User: The target is a bacterial LLM class flavin-dependent oxidoreductase.

Target sequence: MKDMKAKFGISLSNRAVVLGGAKMDDLVQAAKRCEDSGYFHGVWVGDNFLSKPRLESIVTLSAIACHTKEVKLGTICMASFPMRHPIPLAIQWASLDILSEGRTILAV

Starting minibinder: SLEEERKLIVPIARELLPEPLIAAVVIEIYDKDGMLLALIDEDNEILMKQVEDKNGNPSYVVIKEPPN

Predicted complex (target, then binder):
């Protein structure tokens, strides 16, 4: 069965803002430039913030969602999932999905 | 081919993104229903893949951490 589809995406560093190498606006504009290029289907951020300092992934994706229109928005994966209460997480993710008009990819 | 396209896209990503923001170009693999099966890194190694949880629902495991 040859029904799999491959698409290109971009992983962006939500650590760079915490470490001082970039500003949040730089991250948002990078996501927008990637979308405008037409080469990328999705934008992805990491979620392993306990072992590496990084911006919280849903907050980061929400900022990107407000400045993009087409790219899918996801995490690699949601490593913090076991630490989150499931009800607030469900509400937060649903809020991101509404904000992005259905562009989220939840990988838990 | 997909490999030939990736060879063109990786340099473009490097031009579009400042160094601190670059993590990787990835390949997203989807099944026929649009469910994500895997993310593949620039070295053709699996970053993340779909598995089944104990209830038969899709779940995801990280195989390799992104470099940043």
């Amino acid at each position: 069965m040859k029904d799999m589809k491959a698409k290109f995406g971009i992983s962006l560093s939500n650590r760079a803002v915490v470490l001082g190498g970039a500003k949040m606006d730089d991250l948002v504009q990078a996501a927008k430039r990637c979308e405008d290029s037409g080469y990328f289907h999705g934008v992805w951020v990491g979620d392993n913030f306990l072992s590496k300092p990084r911006l919280e992934s849903i907050v980061t994706l929400s900022a990107i969602a407000c400045h993009t229109k087409e790219v899918k928005l996801g995490t690699i994966c949601m490593a913090s999932f076991p630490m989150r209460h499931p009800i607030p997480l469900a509400i937060q993710w649903a809020s991101l999905d509404i904000l992005s008009e259905g562009r989220t990819i939840l990988a838990v | 081919s997909l490999e030939e396209e990736r060879k063109l896209i990786v340099p473009i990503a490097r031009e579009l993104l400042p160094e601190p923001l670059i993590a990787a170009v990835v390949i997203e693999i989807y099944d026929k229903d649009g469910m994500l099966l895997a993310l593949i890194d620039e070295d053709n190694e699996i970053l993340m893949k779909q598995v089944e949880d104990k209830n038969g629902n899709p779940s995801y495991v990280v195989i390799k951490e992104p470099p940043n």

All structures and binding changes here come from a computational model that scores predicted interfaces, not from measurement.

What does the binder substitution E28Y do?

Reply: It is predicted to be deleterious, so the starting design remains the current lead. In the binder's first strand, E28 pairs backbone to backbone with target K7 and hydrogen-bonds to target H41, W44 and the G42 backbone. Tyrosine loses all these bonds, though it still touches target G9 and W44. Its ring may be too bulky to let the strands pair here.

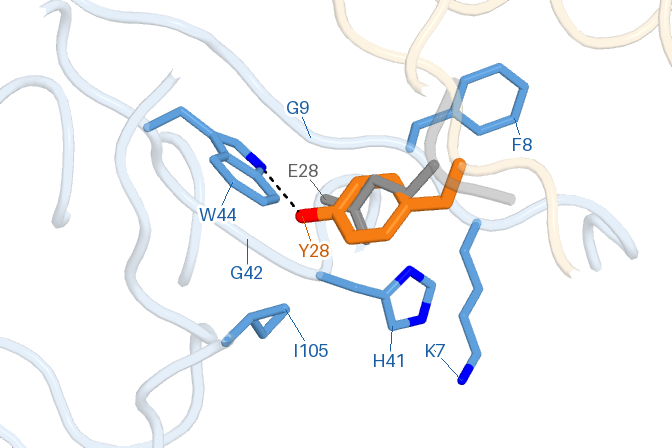
E28Y with target K7, H41, G42 and W44, showing the old side chain in gray, the new one in orange and target residues in blue. In every panel, a dashed line is a polar contact in that particular model; the text follows the consensus of the predictions, so the two can differ.

User: What about E65D?

Reply: The score is essentially unchanged. Binder loop residue E65 only grazes target N48 and K52. The shorter aspartate forms a salt bridge with K52, but this brings no clear gain and is not kept.

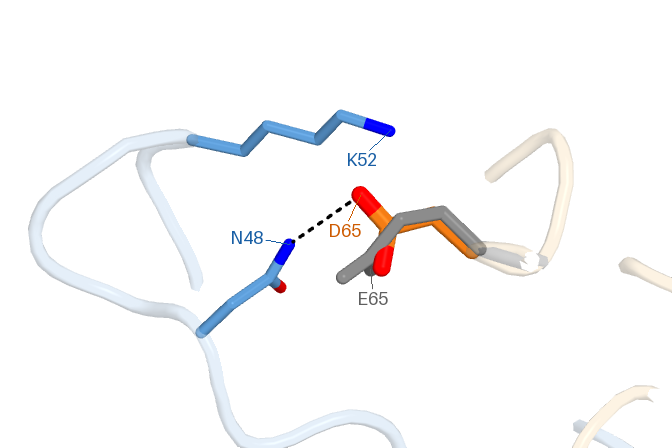
E65D with target N48 and K52.

User: How does L39I fare?

Reply: It is predicted to be neutral. In the binder's second strand, leucine rests against target W44 and I76. Isoleucine, equally hydrophobic but branched closer to the backbone, keeps only W44, so the I76 contact seems dispensable.

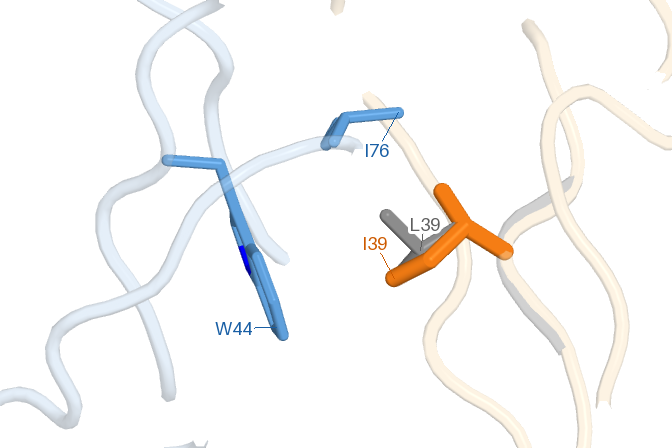
L39I with target W44 and I76.

User: And E28S?

Reply: This mutant is level with the current lead. Serine gives up the bonds to target H41, G42 and W44, but keeps the strand pairing with target K7 and adds a hydrogen bond to that residue's backbone. Elsewhere, binder A13 and V26 gain contacts with target F40 and I10, respectively. Preserving the pairing may be what separates serine from tyrosine.

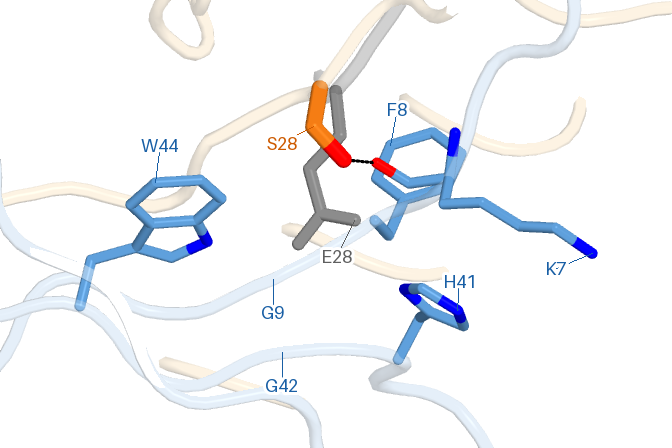
E28S with target K7, H41, G42 and W44.

User: What happens with D31N?

Reply: The predicted effect is neutral. Both side chains merely brush target D3 from this binder loop, which probably explains why removing the negative charge matters so little.

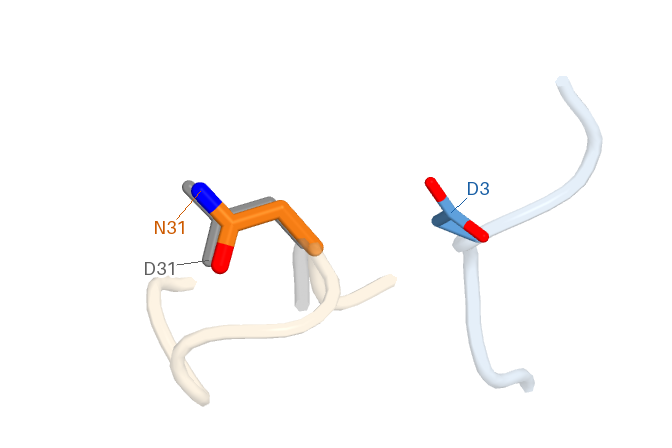
D31N with target D3.

User: What does K32V do?

Reply: It leaves the score about where it was. Binder loop residue K32 makes a backbone hydrogen bond with target D3, while valine simply leans against D3. Neither the bond nor the positive charge appears essential.

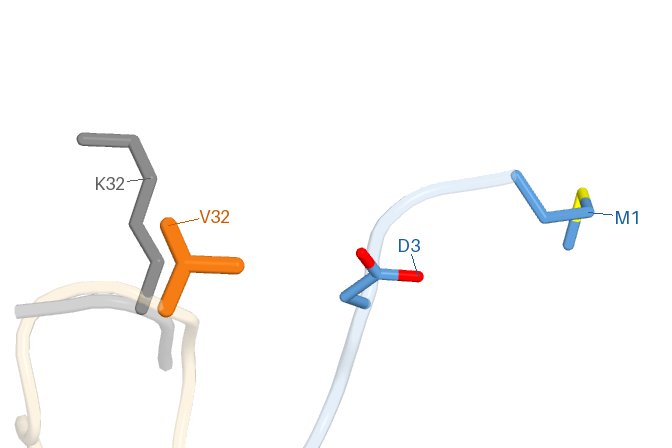
K32V with target M1 and D3.

User: How about Y30L?

Reply: Y30L is predicted to be neutral. In the binder's first strand, leucine retains the backbone pairing with target K5 and the contact with target K7. It loses the tyrosine's contacts with target H41 and I105, including a hydrogen bond to H41. Binder M35 now meets target I105, L106 and A107, which may offset these losses and others at binder M48 and S59.

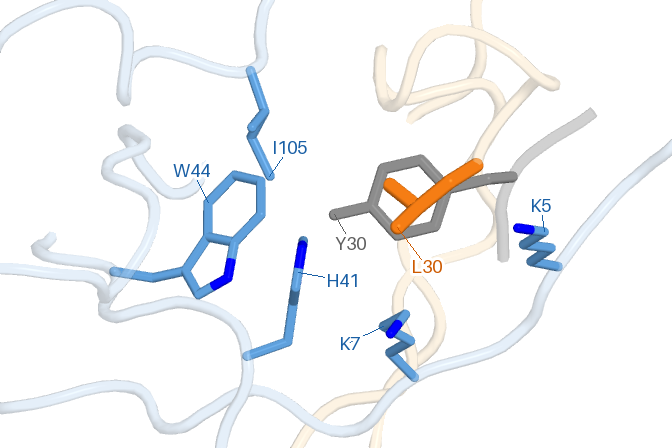
Y30L with target K5, K7, H41 and I105.

User: And K32E?

Reply: The mutant and the current lead score about the same. Glutamate loses the backbone bond to target D3 and puts a negative charge beside that aspartate. Like charges repel, but perhaps water screens them at this edge of the interface.

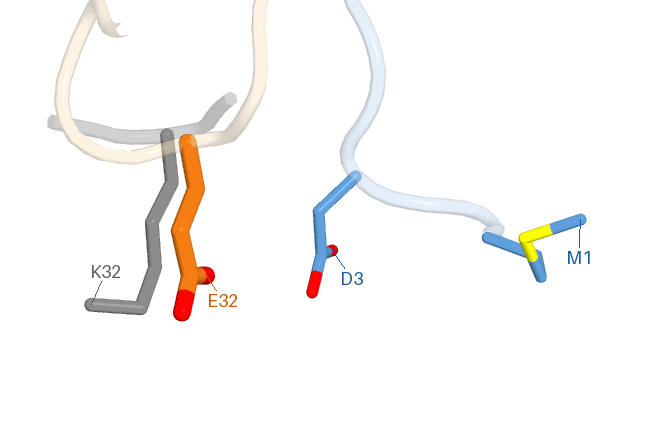
K32E with target M1 and D3.

User: What comes of P20E?

Reply: It is superior by the score and becomes the current lead. The proline, in a binder loop, sits against target G21, whereas glutamate only skims target S13, A16 and G21. Binder Y30 also loses its hydrogen bond to target H41. These contacts do not explain the gain, though removing the rigid proline might let the loop settle more comfortably.

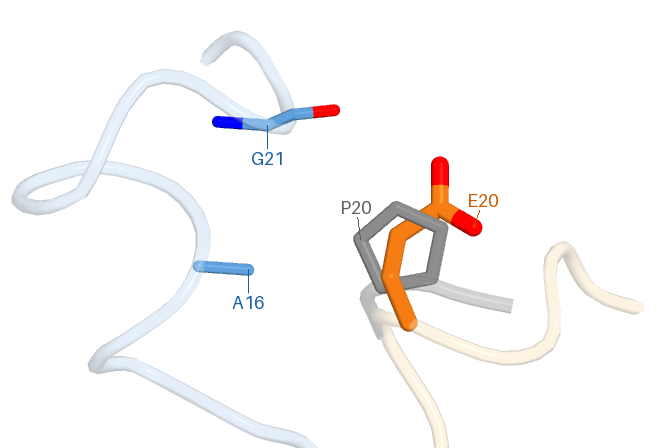
P20E with target A16 and G21.

User: What does K32R do on top of P20E?

Reply: It is predicted to be neutral and is not carried forward. In the current lead, binder K32 hardly reaches target D3. Arginine restores the backbone bond and adds a salt bridge to D3. With positive, negative and nonpolar residues all making little difference, this position seems indifferent to charge.

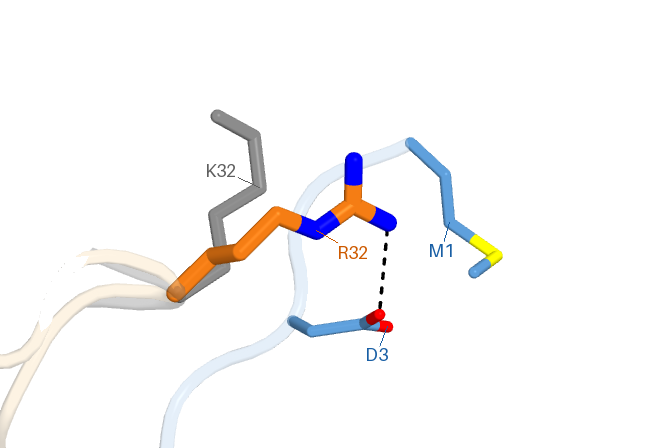
K32R with target M1 and D3.

User: How does R6K fare?

Reply: The substitution is predicted to be beneficial, making R6K/P20E the current lead. In the binder's first helix, arginine and lysine are both positive and both lie against target F8. Elsewhere, binder A13 gains contact with target F40 and binder L17 with target I10, while binder E28 loses touch with target G9. The slimmer lysine may let the helix sit better on the hydrophobic surface.

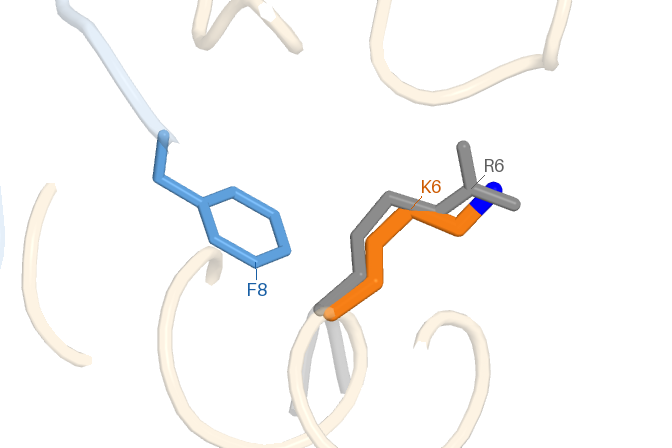
R6K with target F8.

User: What about E28T?

Reply: It is inferior by the score. Threonine keeps the pairing with target K7, adds a bond to its backbone and touches target W44, but loses the hydrogen bonds to target H41, G42 and W44. Serine loses those too without a penalty, albeit in the starting design, so the contacts do not fully explain this result. Threonine's extra methyl group may fit poorly.

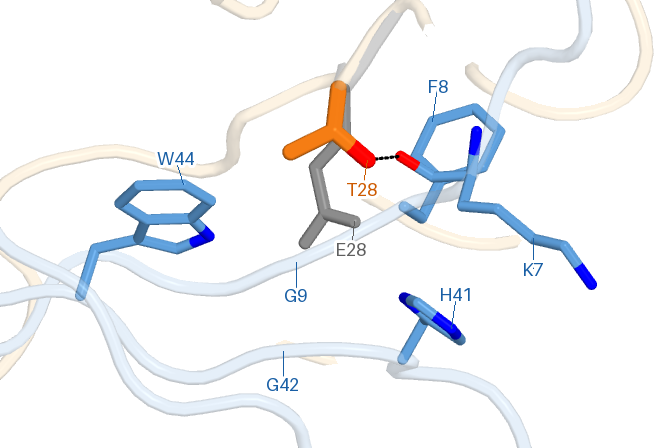
E28T with target K7, H41, G42 and W44.

User: And D31F?

Reply: The score shows no real change. A faint contact with target D3 gives way to an equally faint one with target K5, and binder E65 loses a hydrogen bond that it makes to target N48 in the current lead. The aromatic ring apparently finds little to bury itself against.

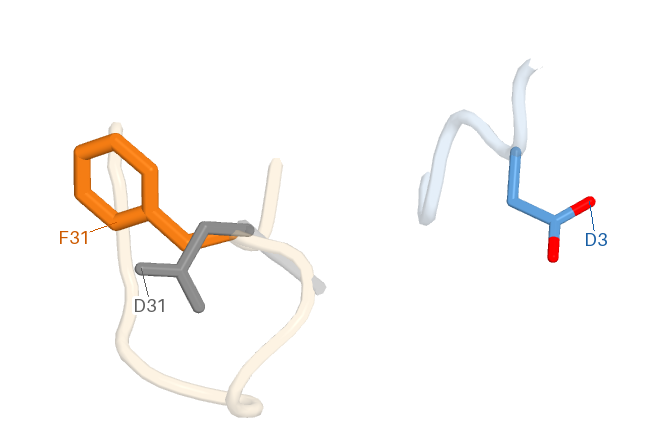
D31F with target D3.

User: What happens with V26Y?

Reply: It is predicted to be strongly deleterious. In the binder's first strand, valine pairs with the backbone of target G9 and nestles against that residue. Tyrosine keeps the pairing but reaches toward target S11 and I76 instead, and binder E28 loses its packing against target H41. The large ring probably crowds a space suited to a compact side chain.

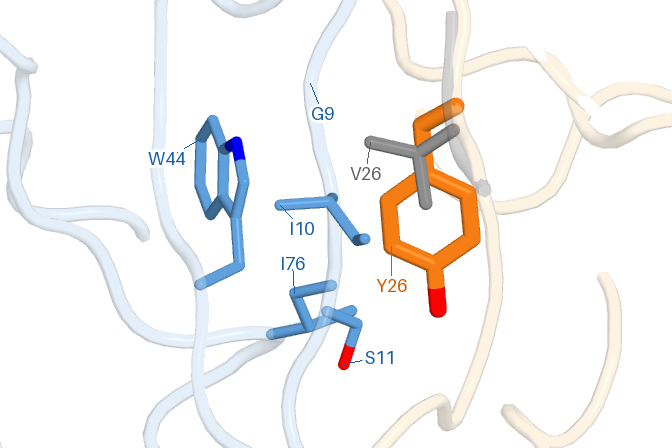
V26Y with target G9, S11, W44 and I76.

User: How about I27K?

Reply: This mutant is far inferior by the score. Isoleucine, also in the binder's first strand, lies against target F8, while lysine finds no stable contact with the target. Binder Y30 also loses contact with target K7, and binder M48 with target I76 and A107. Putting a charge in a hydrophobic cluster likely unsettles the wider interface.

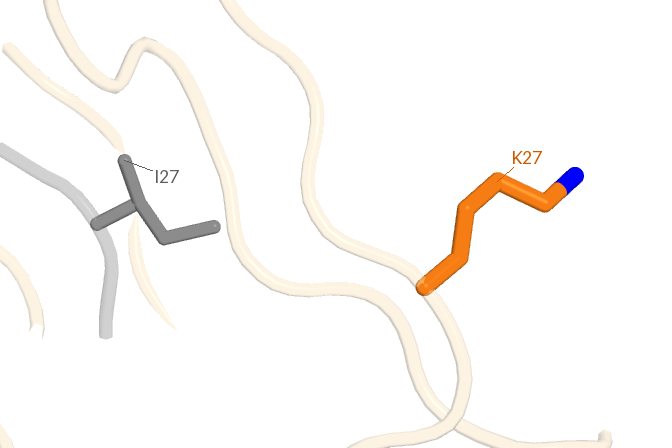
I27K, with the old binder laid onto the new pose and no target residue close enough to be drawn.

User: What does E20Q do?

Reply: It is predicted to be neutral, so binder E20 stays. Glutamine replaces glutamate's glancing contacts with a hydrogen bond to the backbone of target G21. Since the uncharged residue does about as well, the benefit of P20E probably owes more to losing proline than to gaining a charge.

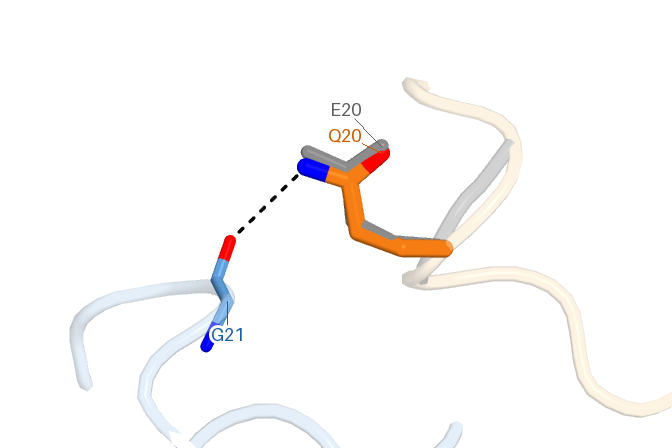
E20Q with target G21.

User: Which design is best overall?

Reply: R6K/P20E is far superior to the starting design by the score, and its interface is predicted with confidence.

Final sequence: SLEEEKKLIVPIARELLPEELIAAVVIEIYDKDGMLLALIDEDNEILMKQVEDKNGNPSYVVIKEPPN

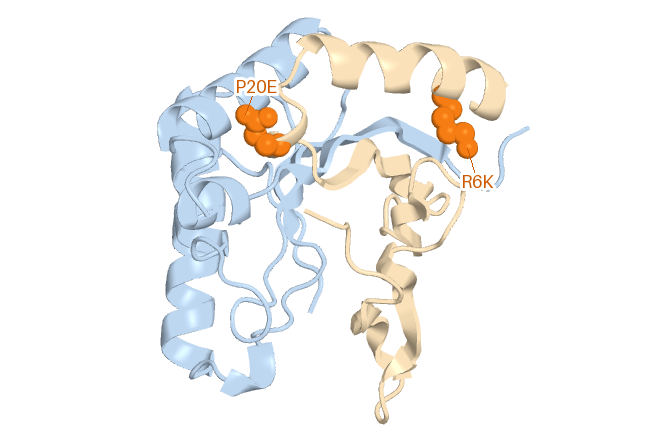
The final complex, with the target in pale blue, the binder in pale orange and the side chains of R6K/P20E as orange spheres.

User: What does this target want from a binder?

Reply: The predictions favor a strand that pairs with the target backbone, here through binder A23, A24, V26, E28 and Y30 along target S11, G9, K7 and K5. They favor a compact side chain at binder position 26, facing target G9, and a hydrophobic one at 27, against target F8. Position 28 does best with glutamate, which bonds to target H41, G42 and W44, or with the small serine.

Beside the strand, the binder's first helix covers target F8, Y39 and F40, largely through hydrophobic L2, I9, I12 and A13. Binder L17 and L21 extend this cover, and binder L36, L39, M48 and V62 meet the surface around target W44, I76 and C77. Of these residues, only L39 has a variant to compare, so their importance is inferred from contacts.

The model prefers lysine to arginine at binder position 6, and glutamate or glutamine in place of proline at 20. Binder positions 31, 32 and 65 tolerate the substitutions tried, and new salt bridges at 32 and 65 bring no clear predicted gain. The choices to avoid, by these predictions, lie in the paired strand: a bulky ring at 26, a charged residue such as lysine at 27, and tyrosine or threonine at 28.